Design review: a helical minibinder against a bacterial HNH endonuclease

The target was an HNH endonuclease from Gammaproteobacteria, or possibly a single domain of one. HNH enzymes are a widespread family of nucleases that cut DNA.

Target sequence: MINEPTTQKIKRPTSKKTLNELREIATSQTSEKLELKEKLQVIQYRSEAIKIYTKKRSKGYCEGCNEPAPFNTKSGPYLEVHHLTRLADGGADTPENVIALCPTCHRRVHYSTDKNTYNLTLINKAKDIEIKLQHTLDN

The starting design was a minibinder of 79 residues: YSAEEVAEVEEEMENMSDDALVAFINELDTNEEVLELIRAMGLGRVLKRVRRRLRRRMSKRSFARLQRKYKRVVRRLGQ

The two are predicted to dock like this:
Amino acid sequence: MINEPTTQKIKRPTSKKTLNELREIATSQTSEKLELKEKLQVIQYRSEAIKIYTKKRSKGYCEGCNEPAPFNTKSGPYLEVHHLTRLADGGADTPENVIALCPTCHRRVHYSTDKNTYNLTLINKAKDIEIKLQHTLDN
Amino acid sequence: YSAEEVAEVEEEMENMSDDALVAFINELDTNEEVLELIRAMGLGRVLKRVRRRLRRRMSKRSFARLQRKYKRVVRRLGQ
């Protein structure tokens, strides 16, 4: 398990990986034995894994407003990943701390007069999404 | 550390995403072994460039919180 993503010189995980594989990559710990260059590559790889996970989880819909992504790109439907607790504030790259948003919802959570209240609703939505996802996978 | 090794790490840091750079600064703030590697390689100037990049690209509020962590990291580097 530990050797799979951290020993491959891959800058980002492929979208072919399952949700379970992407969540494992995103939440794994950096080995203390790696050289600095390799530690940086692992940090980048994990940061990308959680973004790919979040977009795959969303199935092409904004997880805030439930509308389809506004357009497609080569990498799939266009959505932006929002951290519910900012990384600078101690938030982590975990499934429960991320949500896929269309640009309008993403701007709302950063700039609107109700941004703090809206972010609280998004925290609850992300929790519900992850609970339902685990229930489906277990069943 | 050779000049080539330092240049490779510098290039890696410059190619990282903003979110990964924030995660890296969080790592430096709590992980003395990684901080020692930065000190040994003389990468304080690269961290300064990373800080400037993030200041331009992050909200003022988010950057203020990151700036506090950055200051702790720099103090520990023995500037």
């Amino acid at each position: 398990m530990i050797n799979e993503p951290t020993t491959q010189k891959i800058k980002r995980p492929t979208s072919k990986k399952t949700l379970n594989e992407l969540r494992e990559i995103a939440t794994s710990q950096t080995s203390e034995k790696l050289e600095l260059k390799e530690k940086l590559q692992v940090i980048q790889y994990r940061s990308e894994a959680i973004k790919i996970y979040t977009k795959k989880r969303s199935k092409g819909y904004c997880e805030g407003c439930n509308e389809p992504a506004p357009f497609n790109t080569k990498s799939g439907p266009y959505l932006e990943v929002h951290h519910l607790t900012r990384l600078a504030d101690g938030g982590a790259d975990t499934p429960e701390n991320v949500i896929a948003l269309c640009p309008t919802c993403h701007r709302r959570v950063h700039y609107s007069t109700d941004k703090n209240t809206y972010n609280l609703t998004l925290i609850n939505k992300a929790k519900d999404i992850e609970i339902k996802l685990q229930h489906t996978l277990d069943n | 550390y050779s000049a080539e090794e330092v240049a490779e790490v510098e290039e890696e840091m410059e190619n990282m995403s903003d979110d990964a750079l924030v995660a890296f600064i969080n790592e430096l703030d709590t992980n003395e072994e990684v901080l020692e590697l930065i000190r040994a390689m003389g990468l304080g100037r690269v961290l300064k460039r990373v800080r400037r990049r993030l200041r331009r690209r992050m909200s003022k509020r988010s950057f203020a919180r990151l700036q506090r962590k950055y200051k702790r990291v720099v103090r520990r580097l023995g500037q």

The site had two parts. One was a helical face of the target, where the hydrophobic Leu36, Leu40 and Ile43 lay among Lys37, Lys39, Gln41 and Gln44. The other was the target's short stretch of Arg86, Leu87, Ala88 and Asp89, with Lys51 nearby. The binder's first three helices and the loop after helix 1 met the helical face, while its helices 2 and 5 met the short stretch. All structures and outcomes here came from computational prediction, and none was tested by experiment. Each mutant was made from the running best and compared with it.

1. E12V was a swap in binder helix 1, where Glu12 lay against the target's Leu40 and Gln41. Set against the running best, the mutant was predicted to roughly match it. Val12 kept the contact with Leu40 and touched Lys37 in place of Gln41. The acid therefore seemed dispensable, although a small hydrophobic side chain offered no clear advantage. The starting design remained the running best.

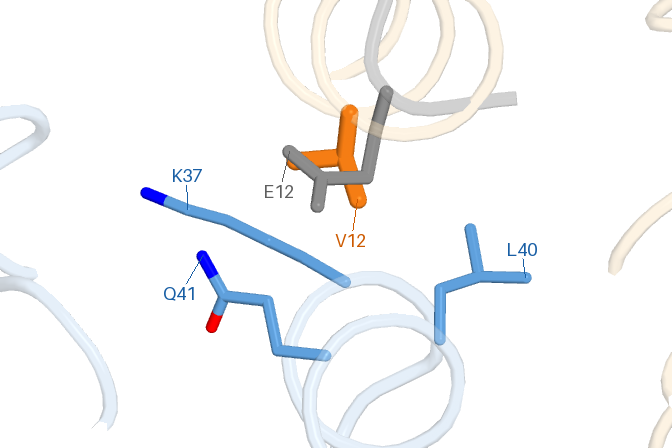
The E12V swap beside target Lys37, Leu40 and Gln41, with the old side chain in gray, the new one in orange and the target's residues in blue. The close-ups each come from a single predicted structure, whose polar contacts are dashed; the text counts only contacts that most of the models share.

2. L43T changed Leu43 in binder helix 4, which only grazed the target's Leu36. The mutant showed a large loss in predicted affinity, and the model could no longer place it reliably on the target. So faint a contact hardly explained this. Leucine may have been supporting the binder's own core, a job for which the smaller, more polar threonine would be less suited. The swap was dropped.

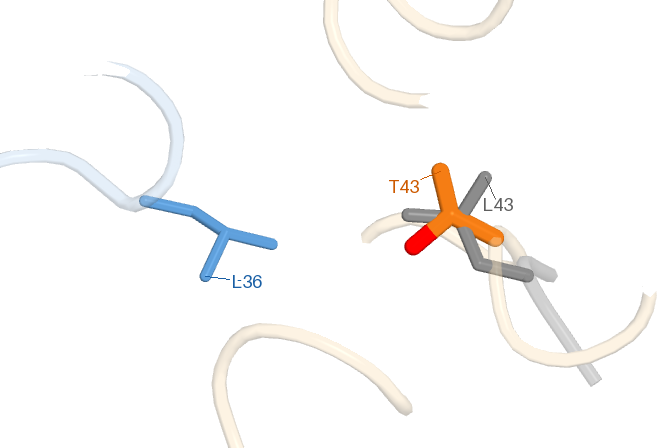
The L43T swap, laid onto the earlier design's pose, with target Leu36.

3. M16S and K69Y were made together. The binder's Met16, in the loop after helix 1, rested on the target's Leu40 and Ile43, while Lys69 in helix 5 brushed the target's Leu87, Ala88 and Gly90. Predicted binding fell sharply, and no dependable arrangement of the complex emerged. Serine would cover much less of the hydrophobic patch than methionine, and tyrosine would bring a bulky ring to the other end of the site, but this mutant could not separate the two effects. Neither swap was kept.

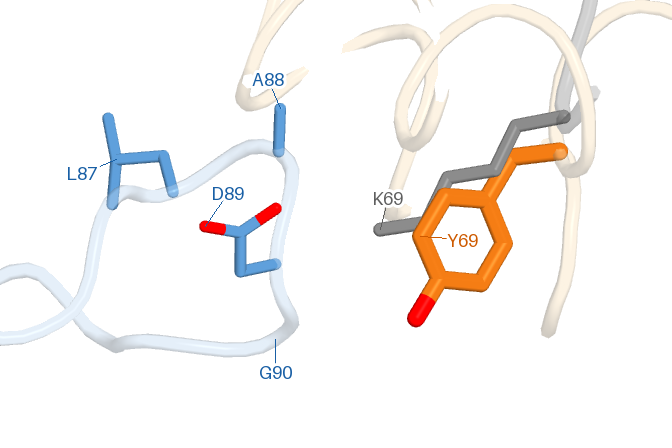
The K69Y swap with target Leu87, Ala88, Asp89 and Gly90.

4. K69Y was then made alone, replacing the binder lysine that lightly touched the target's Leu87, Ala88 and Gly90. With it in place, the binder was predicted to bind far more loosely, again in an uncertain position. A rigid ring may have fitted poorly where a flexible chain could bend aside, or the positive charge may have been useful near the target's Asp89. Because this swap was damaging by itself, the previous mutant said little about Met16. The running best was unchanged.

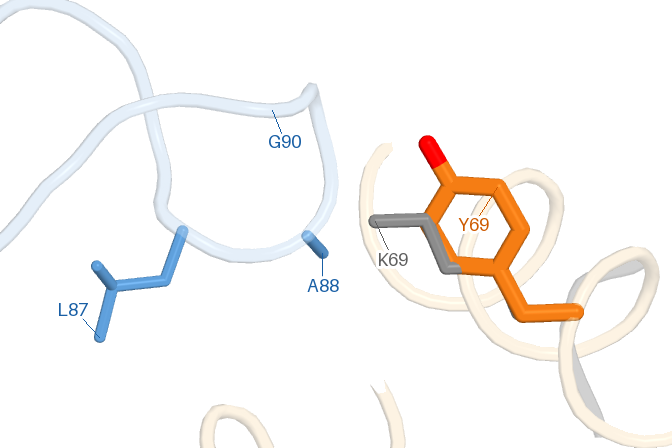
The K69Y swap with target Leu87, Ala88 and Gly90.

5. V9T altered Val9 in binder helix 1, which sat against the target's Leu36 and Lys37. In the prediction, the mutant outperformed the running best. Thr9 still met Leu36 but no longer met Lys37. Threonine has nearly the shape of valine, with a hydroxyl in place of one methyl, so it may have preserved the fit while suiting a partly exposed position better. The contacts alone did not account for the gain. This mutant became the running best.

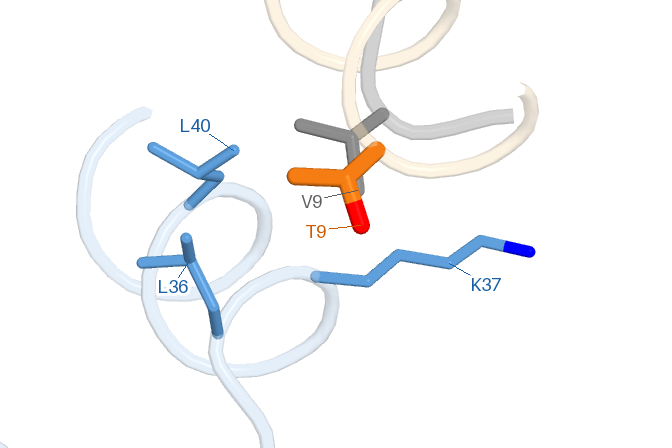
The V9T swap with target Leu36, Lys37 and Leu40.

6. T9L returned to the same binder position, where Thr9 now touched the target's Leu36. The result was a steep loss in computed affinity, with no trustworthy model of the complex. Valine and threonine, both short and branched close to the backbone, had been accommodated here. The longer leucine probably needed more room than the position offered, so added hydrophobic bulk was no help even beside a target leucine. Thr9 stayed.

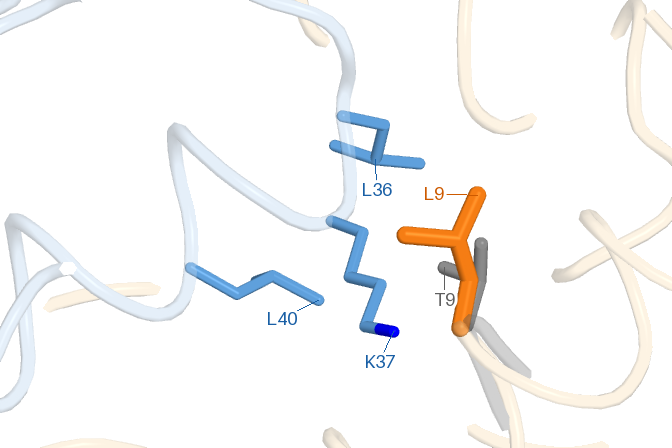
The T9L swap, laid onto the earlier design's pose, with target Leu36, Lys37 and Leu40.

7. V34K replaced Val34 in binder helix 3, which leaned on the target's Lys39. Modelled binding went down a long way, and the binder's placement became uncertain. Valine could lie along the hydrocarbon part of the target lysine without any charge penalty. A lysine in its place would bring like charges together and might also have disturbed the binder's own packing. Val34 was retained.

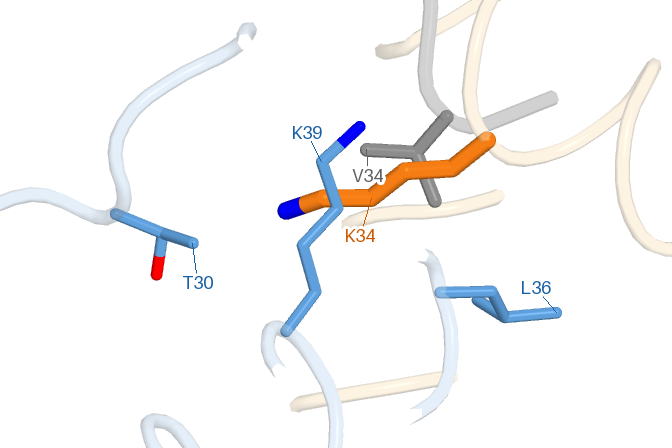
The V34K swap with target Thr30, Leu36 and Lys39.

8. E12D and M41L were combined. In the running best, the binder's Glu12 lay against the target's Lys37, Leu40 and Gln41 and hydrogen bonded to Gln41, while Met41 in binder helix 3 contacted the target's Leu36. The mutant was predicted to underperform the running best by a wide margin and yielded no convincing complex. Aspartate would hold its charge on a shorter chain, with less hydrocarbon to offer Leu40, and branched leucine might not follow the path of a flexible methionine. Either could have been responsible, and both were discarded.

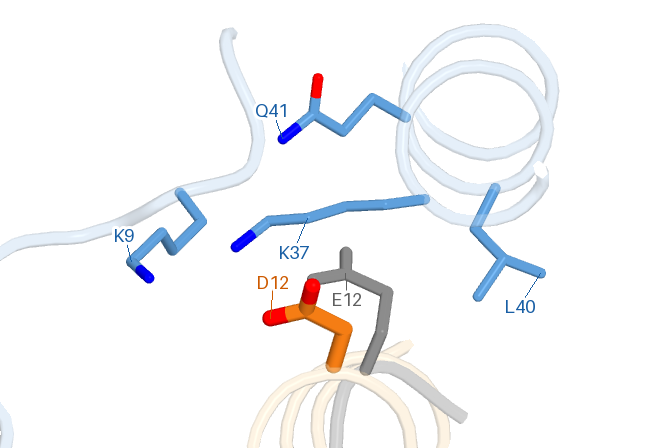
The E12D swap with target Lys9, Lys37, Leu40 and Gln41.

9. V22I enlarged Val22 in binder helix 2, which contacted the target's Leu87 and Ala88. The mutant showed a gain in predicted affinity. Ile22 lay against Leu87 and gave up the contact with Ala88, so the gain did not come from reaching more target residues. The extra carbon may have made a snugger fit with Leu87 or steadied the binder's own helices. The mutant, carrying Thr9 and Ile22, became the running best.

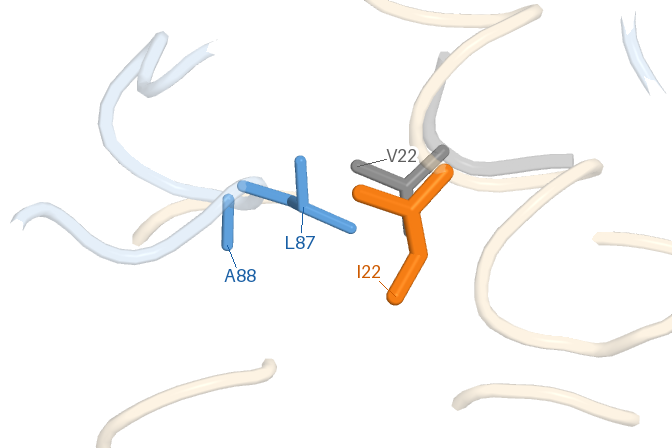
The V22I swap with target Leu87 and Ala88.

10. S62R changed Ser62 in binder helix 5. This serine had hydrogen bonded to the target's Arg86 in the starting design, but now only skimmed Arg86 and Ala88. With arginine in place, the binder was expected to hold the target much more weakly, and the model found no reliable way to seat it. A long, positive side chain beside the target's own arginine probably caused repulsion, crowding or both. The swap was not carried forward.

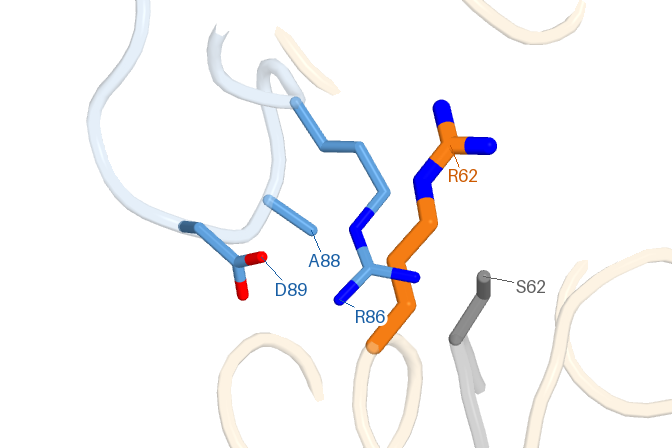
The S62R swap with target Arg86, Ala88 and Asp89.

11. R61M removed the charge from Arg61 in binder helix 5, which stood close to the target's positively charged Arg86 and Lys115. The mutant was predicted to underperform the running best. Met61 made only a glancing contact with Arg86. Relieving a like-charge pairing might have been expected to help, and the contacts did not explain the loss. Arginine may have served the binder's own surface or been attracted to the target's Asp89. Arg61 was kept.

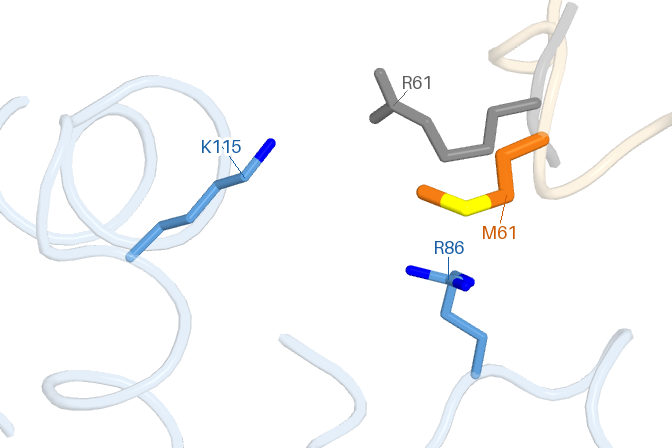
The R61M swap with target Arg86 and Lys115.

12. L66Q put a polar side chain in place of Leu66 in binder helix 5, which was in slight contact with the target's Ala88. The mutant showed a loss in modelled affinity. Gln66 touched Ala88 just as lightly, and the binder's Arg61 was no longer close to the target's Arg86. That change suggested a small rearrangement, perhaps because leucine had helped hold helix 5 against the rest of the binder. The running best stood.

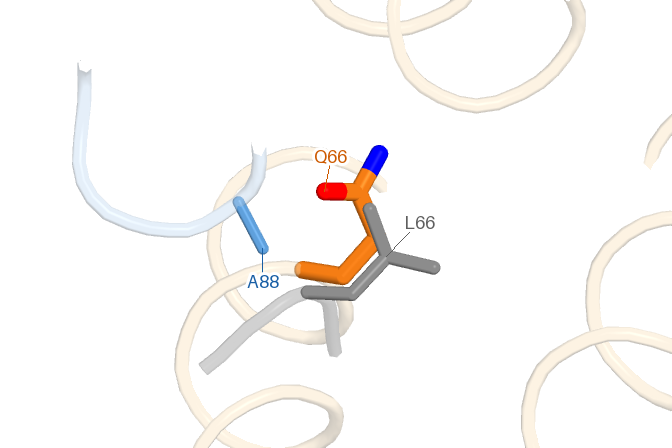
The L66Q swap with target Ala88.

13. I22E introduced an acid in binder helix 2, where Ile22 rested against the target's Leu87. Predicted binding dropped heavily, leaving no well-defined complex. Both valine and isoleucine had given Leu87 a nonpolar partner. Glutamate would have to shed water from its charge to occupy the same place, a cost that the target's neighbouring Arg86 apparently did not repay. Ile22 remained.

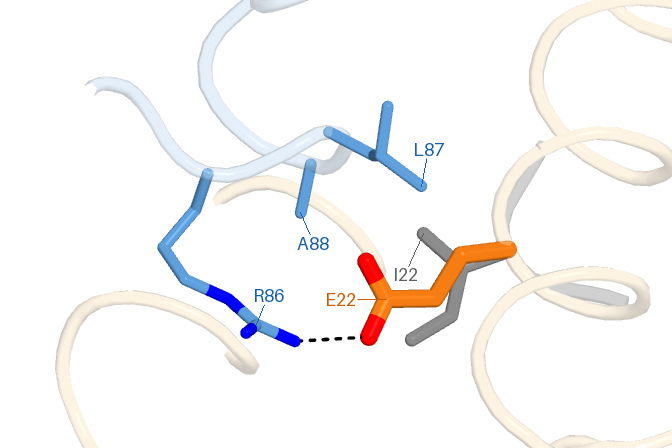
The I22E swap with target Arg86, Leu87 and Ala88.

14. N26D changed Asn26 in binder helix 2, which hydrogen bonded to the backbone of the target's Leu87. Carrying this swap, the binder was predicted to bind far less tightly and could not be positioned with confidence. The two side chains are almost the same size, but asparagine can donate a hydrogen bond and charged aspartate cannot. If the partner was the backbone carbonyl, as seemed likely, the swap replaced a bond with a repulsion between oxygens. Asn26 was kept.

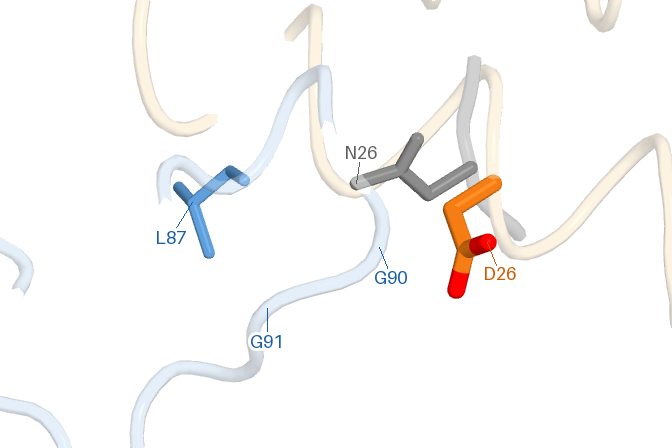
The N26D swap with target Leu87, Gly90 and Gly91.

15. L37V shortened Leu37 in binder helix 3, which lay against the target's Leu36 and Lys39. In the prediction, the mutant fell far short of the running best. Val37 still touched Leu36 but no longer reached Lys39. The shorter side chain probably left a gap in the packing, and valine is also less favorable in a helix than leucine. The swap was set aside.

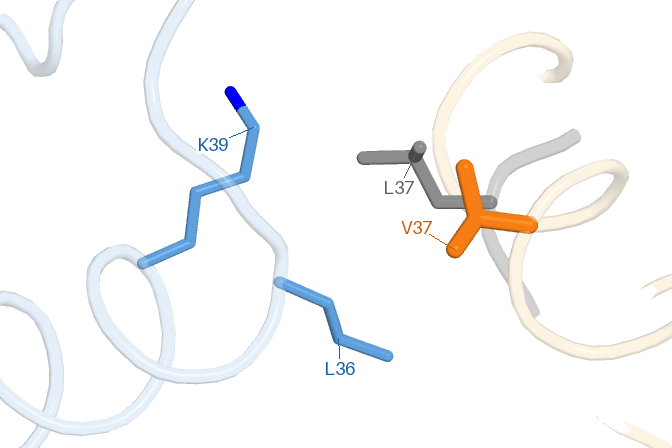
The L37V swap with target Leu36 and Lys39.

16. S17G removed the side chain of Ser17, in the loop after binder helix 1, which hydrogen bonded to the target's Gln44 through both backbone and side chain. The mutant suffered a large loss in predicted affinity. Gly17 kept only the backbone bond, and a renewed contact between the binder's Ile22 and the target's Ala88 did not compensate. The missing hydroxyl was the likely cause, possibly compounded by glycine loosening the loop. Ser17 stayed.

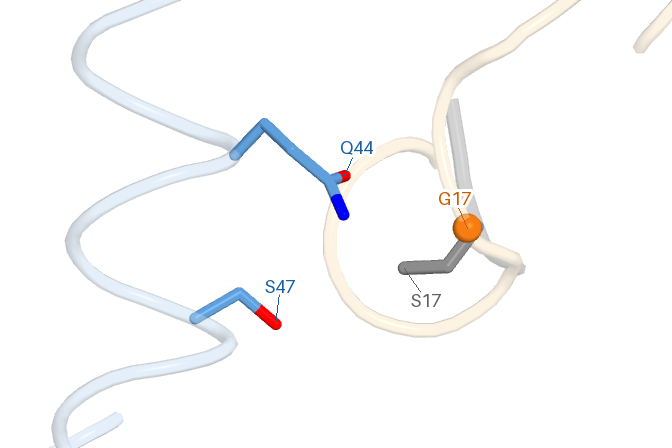
The S17G swap with target Gln44 and Ser47.

17. E12I and S62D were made together. The binder's Glu12 lay against the target's Lys37, Leu40 and Gln41, with a hydrogen bond to Gln41, while Ser62 grazed the target's Arg86 and Ala88. Predicted binding went up. Ile12 lost the hydrogen bond but kept the same neighbours, offering them a nonpolar surface. Asp62 formed a salt bridge with Arg86 and settled against Ala88. An acid suiting this position agreed with the poor showing of arginine there, but neither swap was tested alone, so the gain belonged to the pair. Both were carried forward.

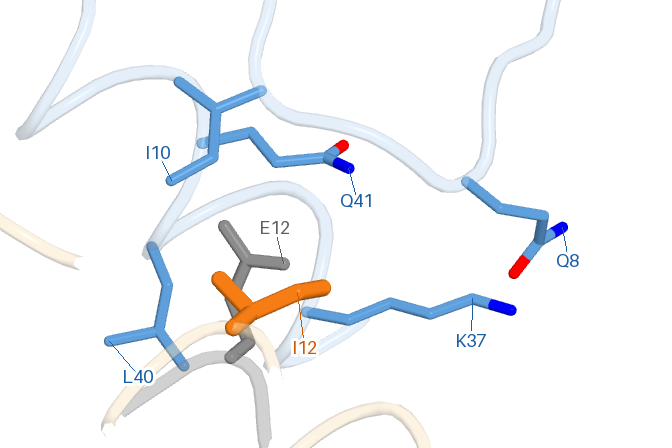
The E12I swap with target Gln8, Ile10, Lys37, Leu40 and Gln41.

That last mutant was the best design overall. It carried V9T, E12I, V22I and S62D, its modelled interface was confident, and it was predicted to bind far better than the starting design.

Final sequence: YSAEEVAETEEIMENMSDDALIAFINELDTNEEVLELIRAMGLGRVLKRVRRRLRRRMSKRDFARLQRKYKRVVRRLGQ

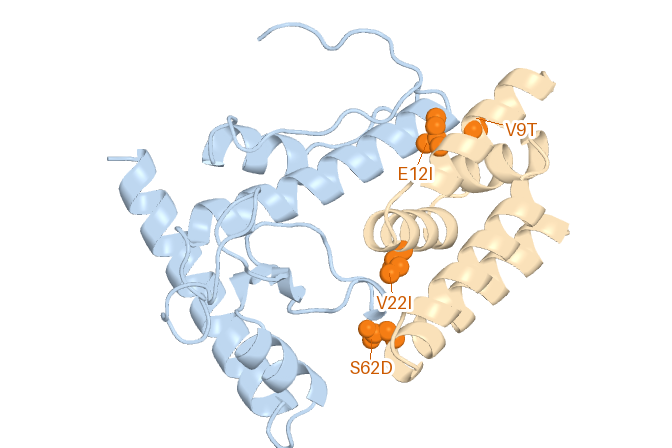
The whole final complex, with the target in pale blue, the binder in pale orange and the side chains that differ from the start as orange spheres.

On the target's helical face, the predictions favored closely fitted cover for Leu36, Leu40 and Ile43. That meant a short, branched residue at binder position 9, with threonine the best tried, and the full reach of leucine at 37. Isoleucine at 12 was favored in combination with aspartate at 62. The binder's Met13, Met16, Phe24 and Met41 completed this cover, though none was tested individually. The target's Gln44 was best served by serine at binder position 17, bonding through both hydroxyl and backbone.

On the short stretch, the predictions favored isoleucine at binder position 22 against the target's Leu87, and the hydrogen bond donor Asn26 against its backbone. In the final model the binder's Asp62 paired with the target's Arg86, its Arg61 and Arg65 paired with Asp89, and its Lys69 bonded to the backbone of Ala88. Salt bridges from the binder's Glu8, Glu11 and Asp19 to the target's Lys37, Lys9 and Lys51, respectively, were also present but untested.

The predictions argued against positive charge at binder positions 34 and 62, acids at 22 and 26, leucine at 9, tyrosine at 69, methionine at 61 and shorter side chains at 17 and 37. They also favored leaving the binder's Leu43 and Leu66 in place, since polar swaps lowered predicted binding even though these residues scarcely touched the target.